Student: The target is a DUF4258 domain-containing protein from Sphingomonadaceae.

Target sequence: MMGPENLNSAPYTGGRRATFTRHGAVRSQQRSVPHAVVDALIDFGEAEHDGRGAVRHFFSRRAWKTYSAYLGTEARHYERYRAAYVVLGEDGAVVTTGWRH

Starting nanobody: QVQLQESGGGLVQAGGSLRLSCTTSGLTDGIRELSWFRQAPGEEREFVGAIRKITGKTDYADSVKGRFTISRDNAKNTFYLQMNSLKTEDTAVYYCAALYLLEGDSSYFKIYWGQGTQVTVSS

Modelled complex:
Amino acid sequence: MMGPENLNSAPYTGGRRATFTRHGAVRSQQRSVPHAVVDALIDFGEAEHDGRGAVRHFFSRRAWKTYSAYLGTEARHYERYRAAYVVLGEDGAVVTTGWRH
Amino acid sequence: QVQLQESGGGLVQAGGSLRLSCTTSGLTDGIRELSWFRQAPGEEREFVGAIRKITGKTDYADSVKGRFTISRDNAKNTFYLQMNSLKTEDTAVYYCAALYLLEGDSSYFKIYWGQGTQVTVSS
């Protein structure tokens, strides 16, 4: 059963990046963590598990190095997100995003 | 949707080893992380370990570090939990889970669960 989140279609390979522009989270990114960075936190970041299914993703020094290599020359435009984190709940939902020191 | 099916559970003596398998099927392209959890009777479900799809990085609960190893075979859509040096306190139903990115909402994730496989460690 597809969930209600499947309201907009996007091309598969490019749709992940286009999805950010369709969801409005990119429009509010100056006060929050953009979707592209949330995806990167989940894909590249360190994980701190609470033991029951909730997890906090953040960039360690090593994780940031890996993500920066993926970004190539674009990495300099993302430096401000080095301190970002995301918390996923036990159901996988984004509970919060924020900034660490 | 994604389906997950565990196998490989059973009875094993303390100090022994067992390998669990989790086969994924369906719309697997959205999977970002694969994980193992366990639940003993009367207790809350406990995180055991996880592997990231993109990097292959693994994370483990402190209680299993050094004894359990997660690996995967992408050609078979299967990932594994190798359990060594088993203790009676490892007795539980083991579940695999997939963190899935829902199409059309890049910040929305869902967890799909397998049905579980029993592991019993006897002394």

Tutor: Every structure and outcome here is a computer prediction, not a measurement.

Student: What does Leu102Gly do in the nanobody's CDR3, numbering sequentially along the chain?

Tutor: It is predicted to destabilize the complex severely. Leu102 has no lasting contact with the target, yet with glycine no reliable binding arrangement emerges. Lost contacts cannot explain this; perhaps the loop needs a bulky side chain here to hold its shape.

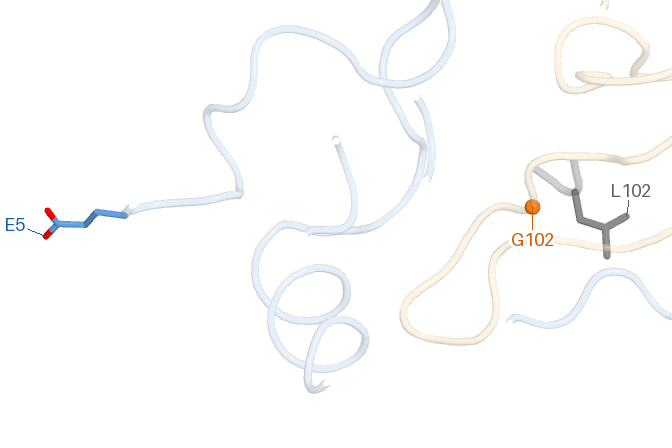
Leu102Gly near target Glu5, with the old side chain gray, the new one orange and target residues blue. Each close-up shows one of several predicted models, with close polar atoms joined by dashes; the text goes by what most predictions agree on, which may be fewer bonds.

Student: What about Arg52Asn in CDR2?

Tutor: Computed binding goes down sharply. Arg52 hydrogen-bonds to the backbone of target Ile42 and Gly45, whereas the asparagine variant cannot be placed with confidence. Asparagine is probably too short to reach those backbone oxygens.

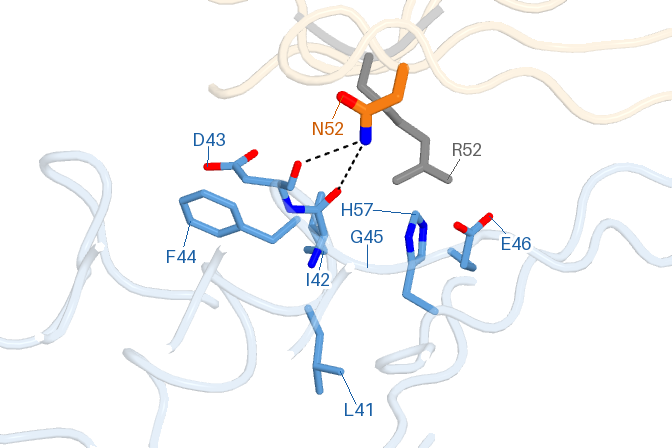
Arg52Asn beside target residues Leu41 through Glu46 and His57.

Student: And Leu102Ile, back in CDR3?

Tutor: It ranks about level with the starting design, which remains the current lead. Neither side chain holds a steady target contact, though a salt bridge appears between framework Arg45 and target Glu90. Tolerating isoleucine but not glycine fits a need for hydrophobic bulk within the nanobody.

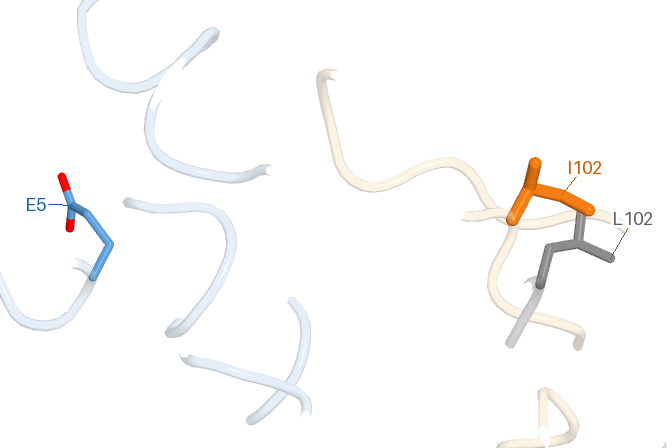
Leu102Ile near target Glu5.

Student: How does Arg32Ser in CDR1 fare?

Tutor: It is expected to reduce affinity greatly. Arg32 only grazes target Ile42 and Asp43, but serine leaves the docking uncertain. A long, positive side chain may matter near that acidic part of the target more than such light contact suggests.

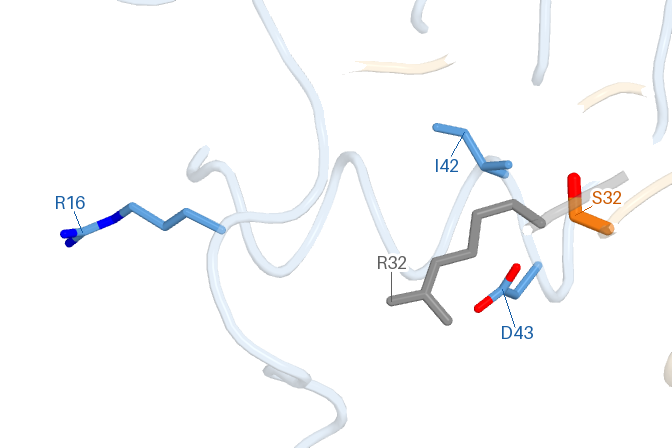
Arg32Ser with target Arg16, Ile42 and Asp43.

Student: What happens next door with Glu33Leu?

Tutor: The design ranks far lower. Glu33 brushes target His49 and His57; leucine brushes only His57, and the nanobody shifts. Framework Phe37 loses target Gly53, and framework Phe47 loses its packing and backbone hydrogen bond with target Gly51. New contacts, from Phe47 to target Val55 and from the nanobody's Arg52 to target Leu41 and Gly45, apparently do not compensate.

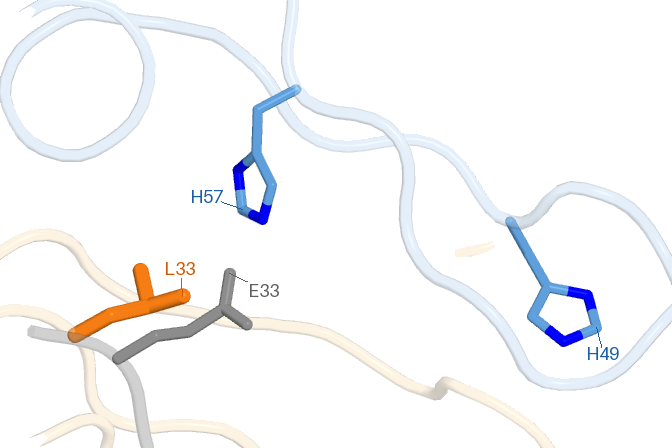
Glu33Leu with target His49 and His57.

Student: What comes of Ser106Tyr in CDR3?

Tutor: Computed binding goes down. Ser106 rests against target His35 and hydrogen-bonds to it, while tyrosine finds no consistent partner. The ring may be too large to settle where the small hydroxyl side chain sits.

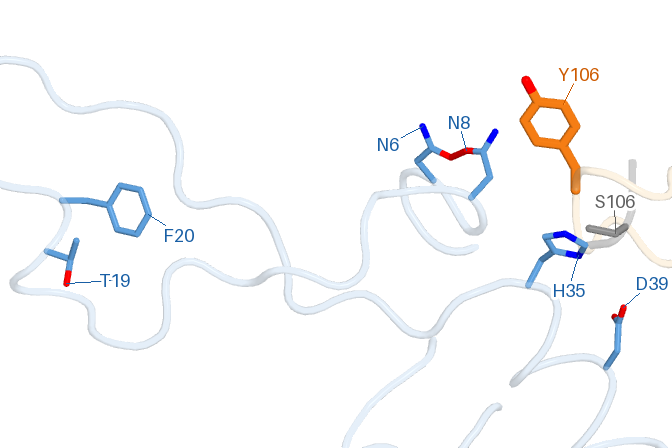
Ser106Tyr with target residues including Phe20, His35 and Asp39.

Student: And Glu33Pro in CDR1?

Tutor: Expected affinity falls steeply. In place of glutamate's light touch on target His49 and His57, there is no dependable docking at all. Proline may strain the loop, but leucine also fares badly, so the shared problem could be losing a polar, acidic group beside the histidines.

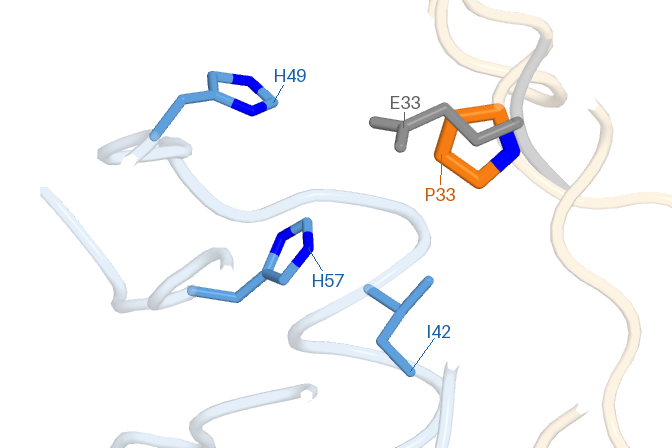
Glu33Pro laid onto the earlier design's pose, with target Ile42, His49 and His57.

Student: What does Gly30Ala do in the same loop?

Tutor: It ranks lower, so the starting design is still the current lead. Neither residue stays in touch with the target, and the contacts offer no explanation. CDR1 may need a backbone turn that glycine makes more easily.

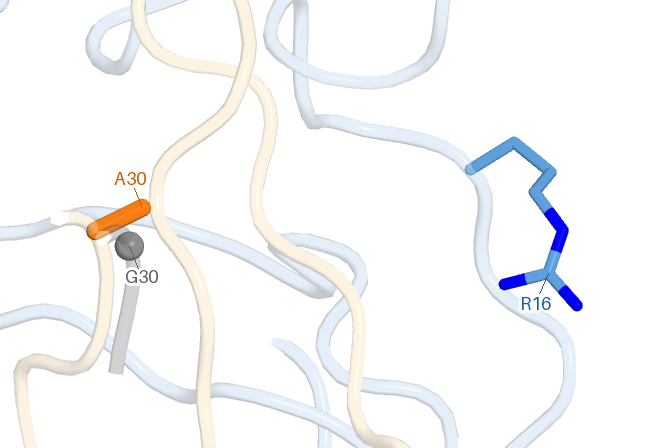
Gly30Ala near target Arg16.

Student: How about Phe109Tyr in CDR3?

Tutor: This mutation is predicted to stabilize the complex, and the variant becomes the current lead. Phe109 lies against target Val38, Ile42, Gly92 and Val94. Tyrosine keeps only the Ile42 packing but adds a hydrogen bond to target Asp39. An aromatic ring tipped with a hydroxyl seems to suit this border between hydrophobic and acidic surface.

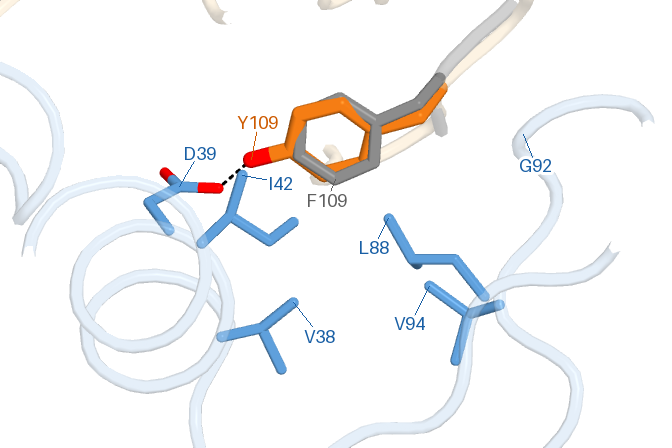
Phe109Tyr with target Val38, Asp39, Ile42, Leu88, Gly92 and Val94.

Student: What if that position then changes by Tyr109His?

Tutor: Computed binding goes down relative to the current lead. Histidine still meets target Ile42 but lacks the bond to Asp39, probably because it is shorter. The nanobody shifts, and its Leu99 leaves target Leu88, although its Arg45 gains the salt bridge to target Glu90.

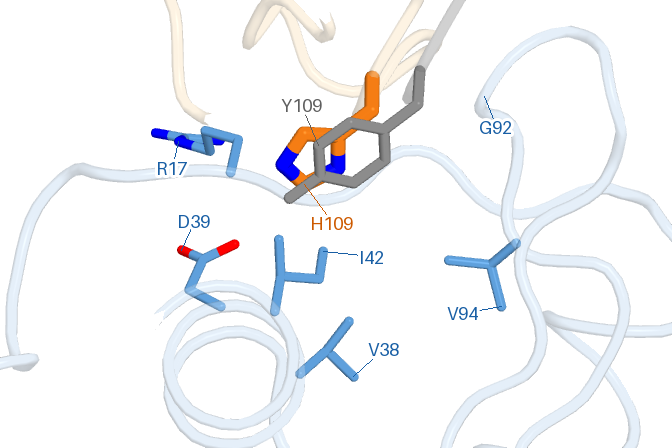
Tyr109His with target residues including Val38, Asp39 and Ile42.

Student: What is the result of Lys57Gly in CDR2?

Tutor: It is expected to reduce affinity. Lys57 forms a salt bridge with target Glu46, which glycine cannot replace. As the pose moves, framework Glu44 stops packing against target Arg52, and the nanobody's own Arg52 loses its bond to the target's Ile42 backbone. The charge pair may help position the whole binder.

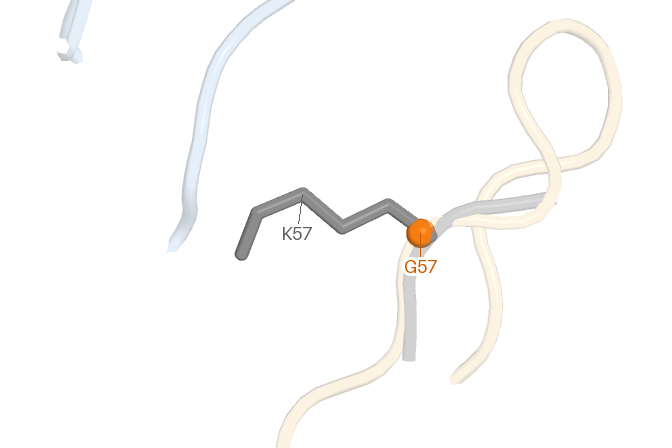
Lys57Gly with the old binder laid onto the new pose and no target residue close enough to draw.

Student: And Lys110Gln in CDR3?

Tutor: Predicted binding is essentially unchanged, so the current lead keeps lysine. Both residues merely skim target Asp91 and Gly92, suggesting that the charge matters little here. The pose shifts and framework Arg45 pairs with target Glu90, again without a net benefit.

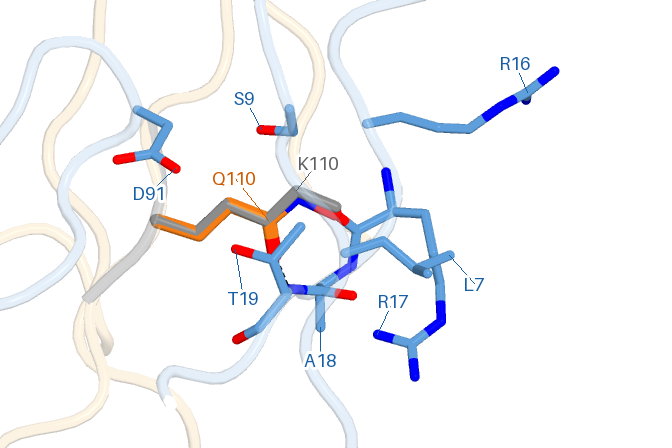
Lys110Gln with the old binder laid onto the new pose, showing target residues including Arg16, Arg17 and Asp91.

Student: What about its neighbor, with Ile111Arg?

Tutor: It is expected to enhance affinity, and it joins Tyr109 in the current lead. Ile111 makes a backbone-to-backbone hydrogen bond with target Asp91 and packs against Asp91 and Gly92. Arginine preserves all that and adds hydrogen bonds to the backbone of target Gly89 and Glu90, while the nanobody's Leu99 gains contact with target Gly92. A long, positive hydrogen-bond donor plausibly suits this acidic loop and its backbone oxygens.

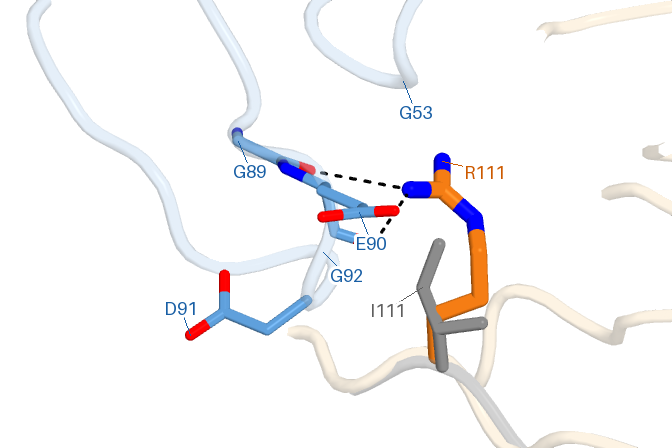
Ile111Arg with target Gly53 and Gly89 through Gly92.

Student: How does Tyr109Asp turn out?

Tutor: It is predicted to destabilize the complex badly. Tyrosine's bond to target Asp39 and its packing on Ile42 give way to a faint contact with target Asp91. The nanobody moves, its Leu99 parts from target Leu88, and its Glu103 meets target Arg16. Aspartate offers no ring and likely repels the target's nearby carboxylates.

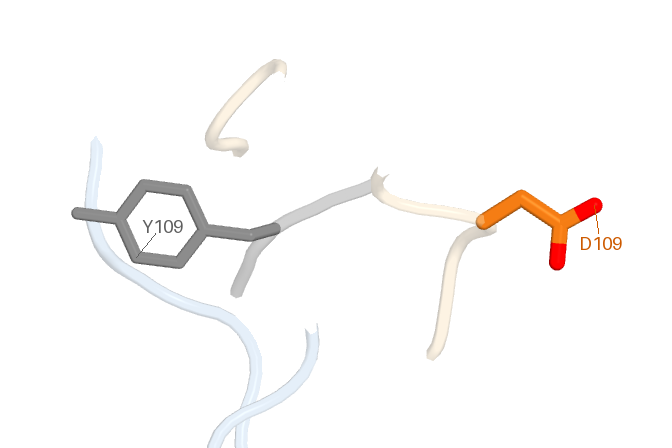
Tyr109Asp with the old binder laid onto the new pose and no target residue close enough to draw.

Student: What does Ile54Leu change in CDR2?

Tutor: The ranking hardly moves, and isoleucine stays. Both side chains lie against target Asp43 and Phe44, and leucine also reaches target Met2. Either hydrophobic shape seems to cover this patch adequately.

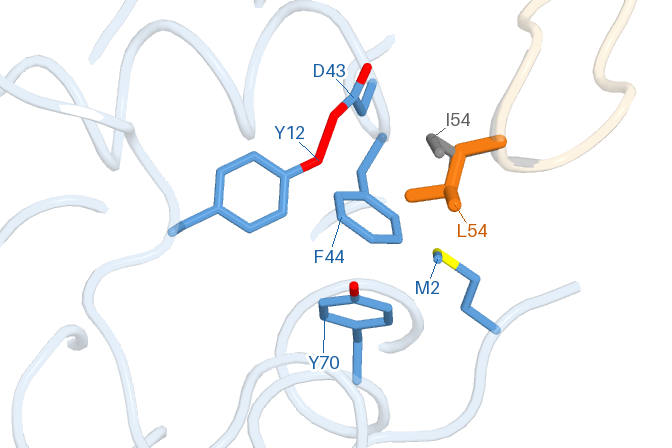
Ile54Leu with the old binder laid onto the new pose, showing target residues including Met2, Asp43 and Phe44.

Student: And Ser106Thr in CDR3?

Tutor: Computed binding holds about steady, and the mutation is not kept. In the current lead, Ser106 no longer has a persistent target contact; threonine leans on target Arg16. Taken with the earlier tyrosine result, this suggests that small side chains fit here more readily than a large ring.

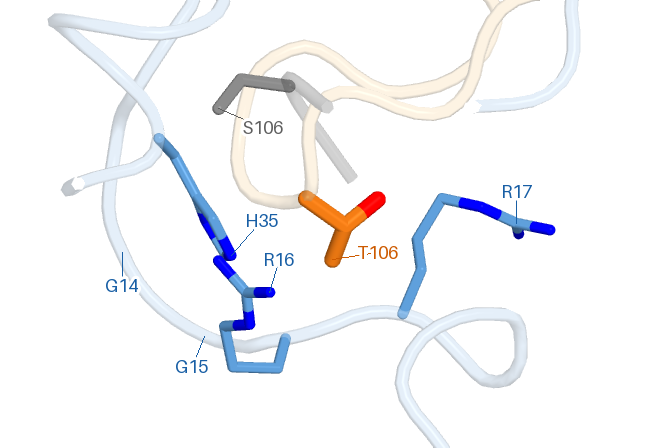
Ser106Thr with the old binder laid onto the new pose, showing target Gly14 through Arg17 and His35.

Student: What about Ser107Pro beside it?

Tutor: No real change in affinity is expected, so serine remains. Ser107 has no stable partner on the target in the current lead, and proline only just reaches target Arg17 and His35. The nanobody's Trp113 also gains contact with target Glu90. This part of the loop appears to accept rigidity without profiting from it.

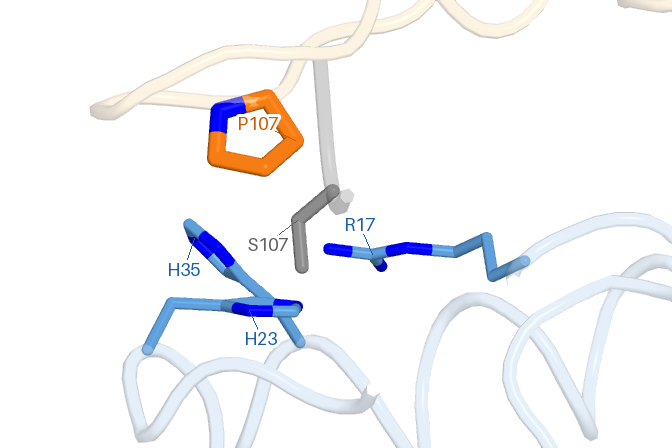
Ser107Pro with the old binder laid onto the new pose, showing target Arg17, His23 and His35.

Student: What happens with Tyr109Phe, now that Arg111 is present?

Tutor: The design ranks lower, so tyrosine stays. Phenylalanine retains the packing on target Ile42 but cannot hydrogen-bond to Asp39. A salt bridge that the current lead makes between its Arg32 and target Asp43 also disappears. Since the two side chains differ only by a hydroxyl, that group is the likely source of tyrosine's advantage.

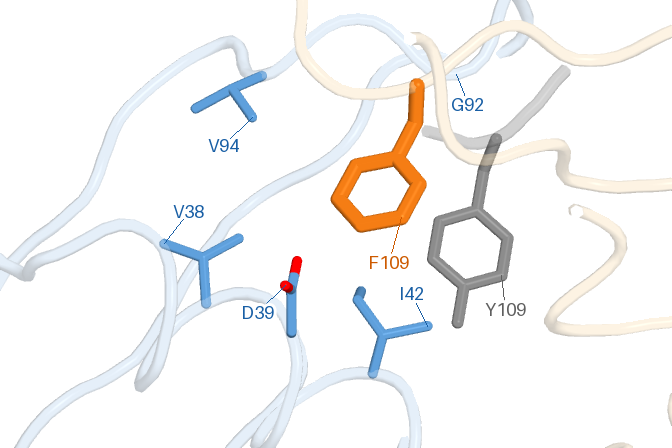
Tyr109Phe with target Val38, Asp39, Ile42, Gly92 and Val94.

Student: Which design is best overall?

Tutor: The one carrying Phe109Tyr and Ile111Arg. It ranks far higher than the start, and its interface is predicted with confidence.

Final nanobody: QVQLQESGGGLVQAGGSLRLSCTTSGLTDGIRELSWFRQAPGEEREFVGAIRKITGKTDYADSVKGRFTISRDNAKNTFYLQMNSLKTEDTAVYYCAALYLLEGDSSYYKRYWGQGTQVTVSS

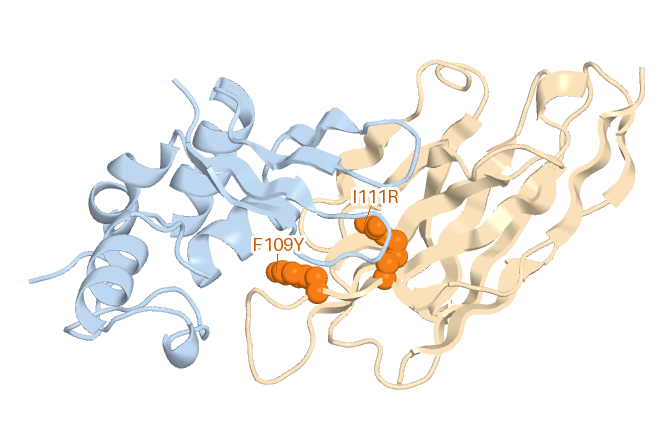
The whole final complex, with the target pale blue, the binder pale orange and the side chains that differ from the start as orange spheres.

Student: So what does this target want from a binder?

Tutor: The predictions favor hydrogen-bond donors and positive charges facing its acidic surface, supported by hydrophobic packing. In CDR3, position 109 does best with tyrosine, which both covers target Ile42 and reaches Asp39. Position 111 favors arginine, which grips the backbone of the target's Gly89 to Asp91 loop, while the binder's Leu99 packs against target Leu88 and Gly92.

In CDR2, they favor Arg52 for the target backbone at Ile42 and Gly45, Lys57 for target Glu46, and isoleucine or leucine at 54 against target Phe44. In CDR1, they favor keeping Arg32 opposite target Asp43, along with Glu33 and Gly30. The framework takes part too, though it is untested by mutation: Phe37 and Phe47 lie along the target's His49 to Gly53 stretch, and Glu44 and Arg45 pair with target Arg52 and Glu90, respectively.

Binder positions 107 and 110 tolerate the changes tried, and 106 accepts serine or threonine. The predictions argue against shortening the basic side chains at 32, 52 and 57, putting an acid at 109 or removing its hydroxyl, placing leucine or proline at 33, or adding a large ring at 106. They also favor keeping hydrophobic bulk at 102, a reminder that a residue can matter without steadily touching the target.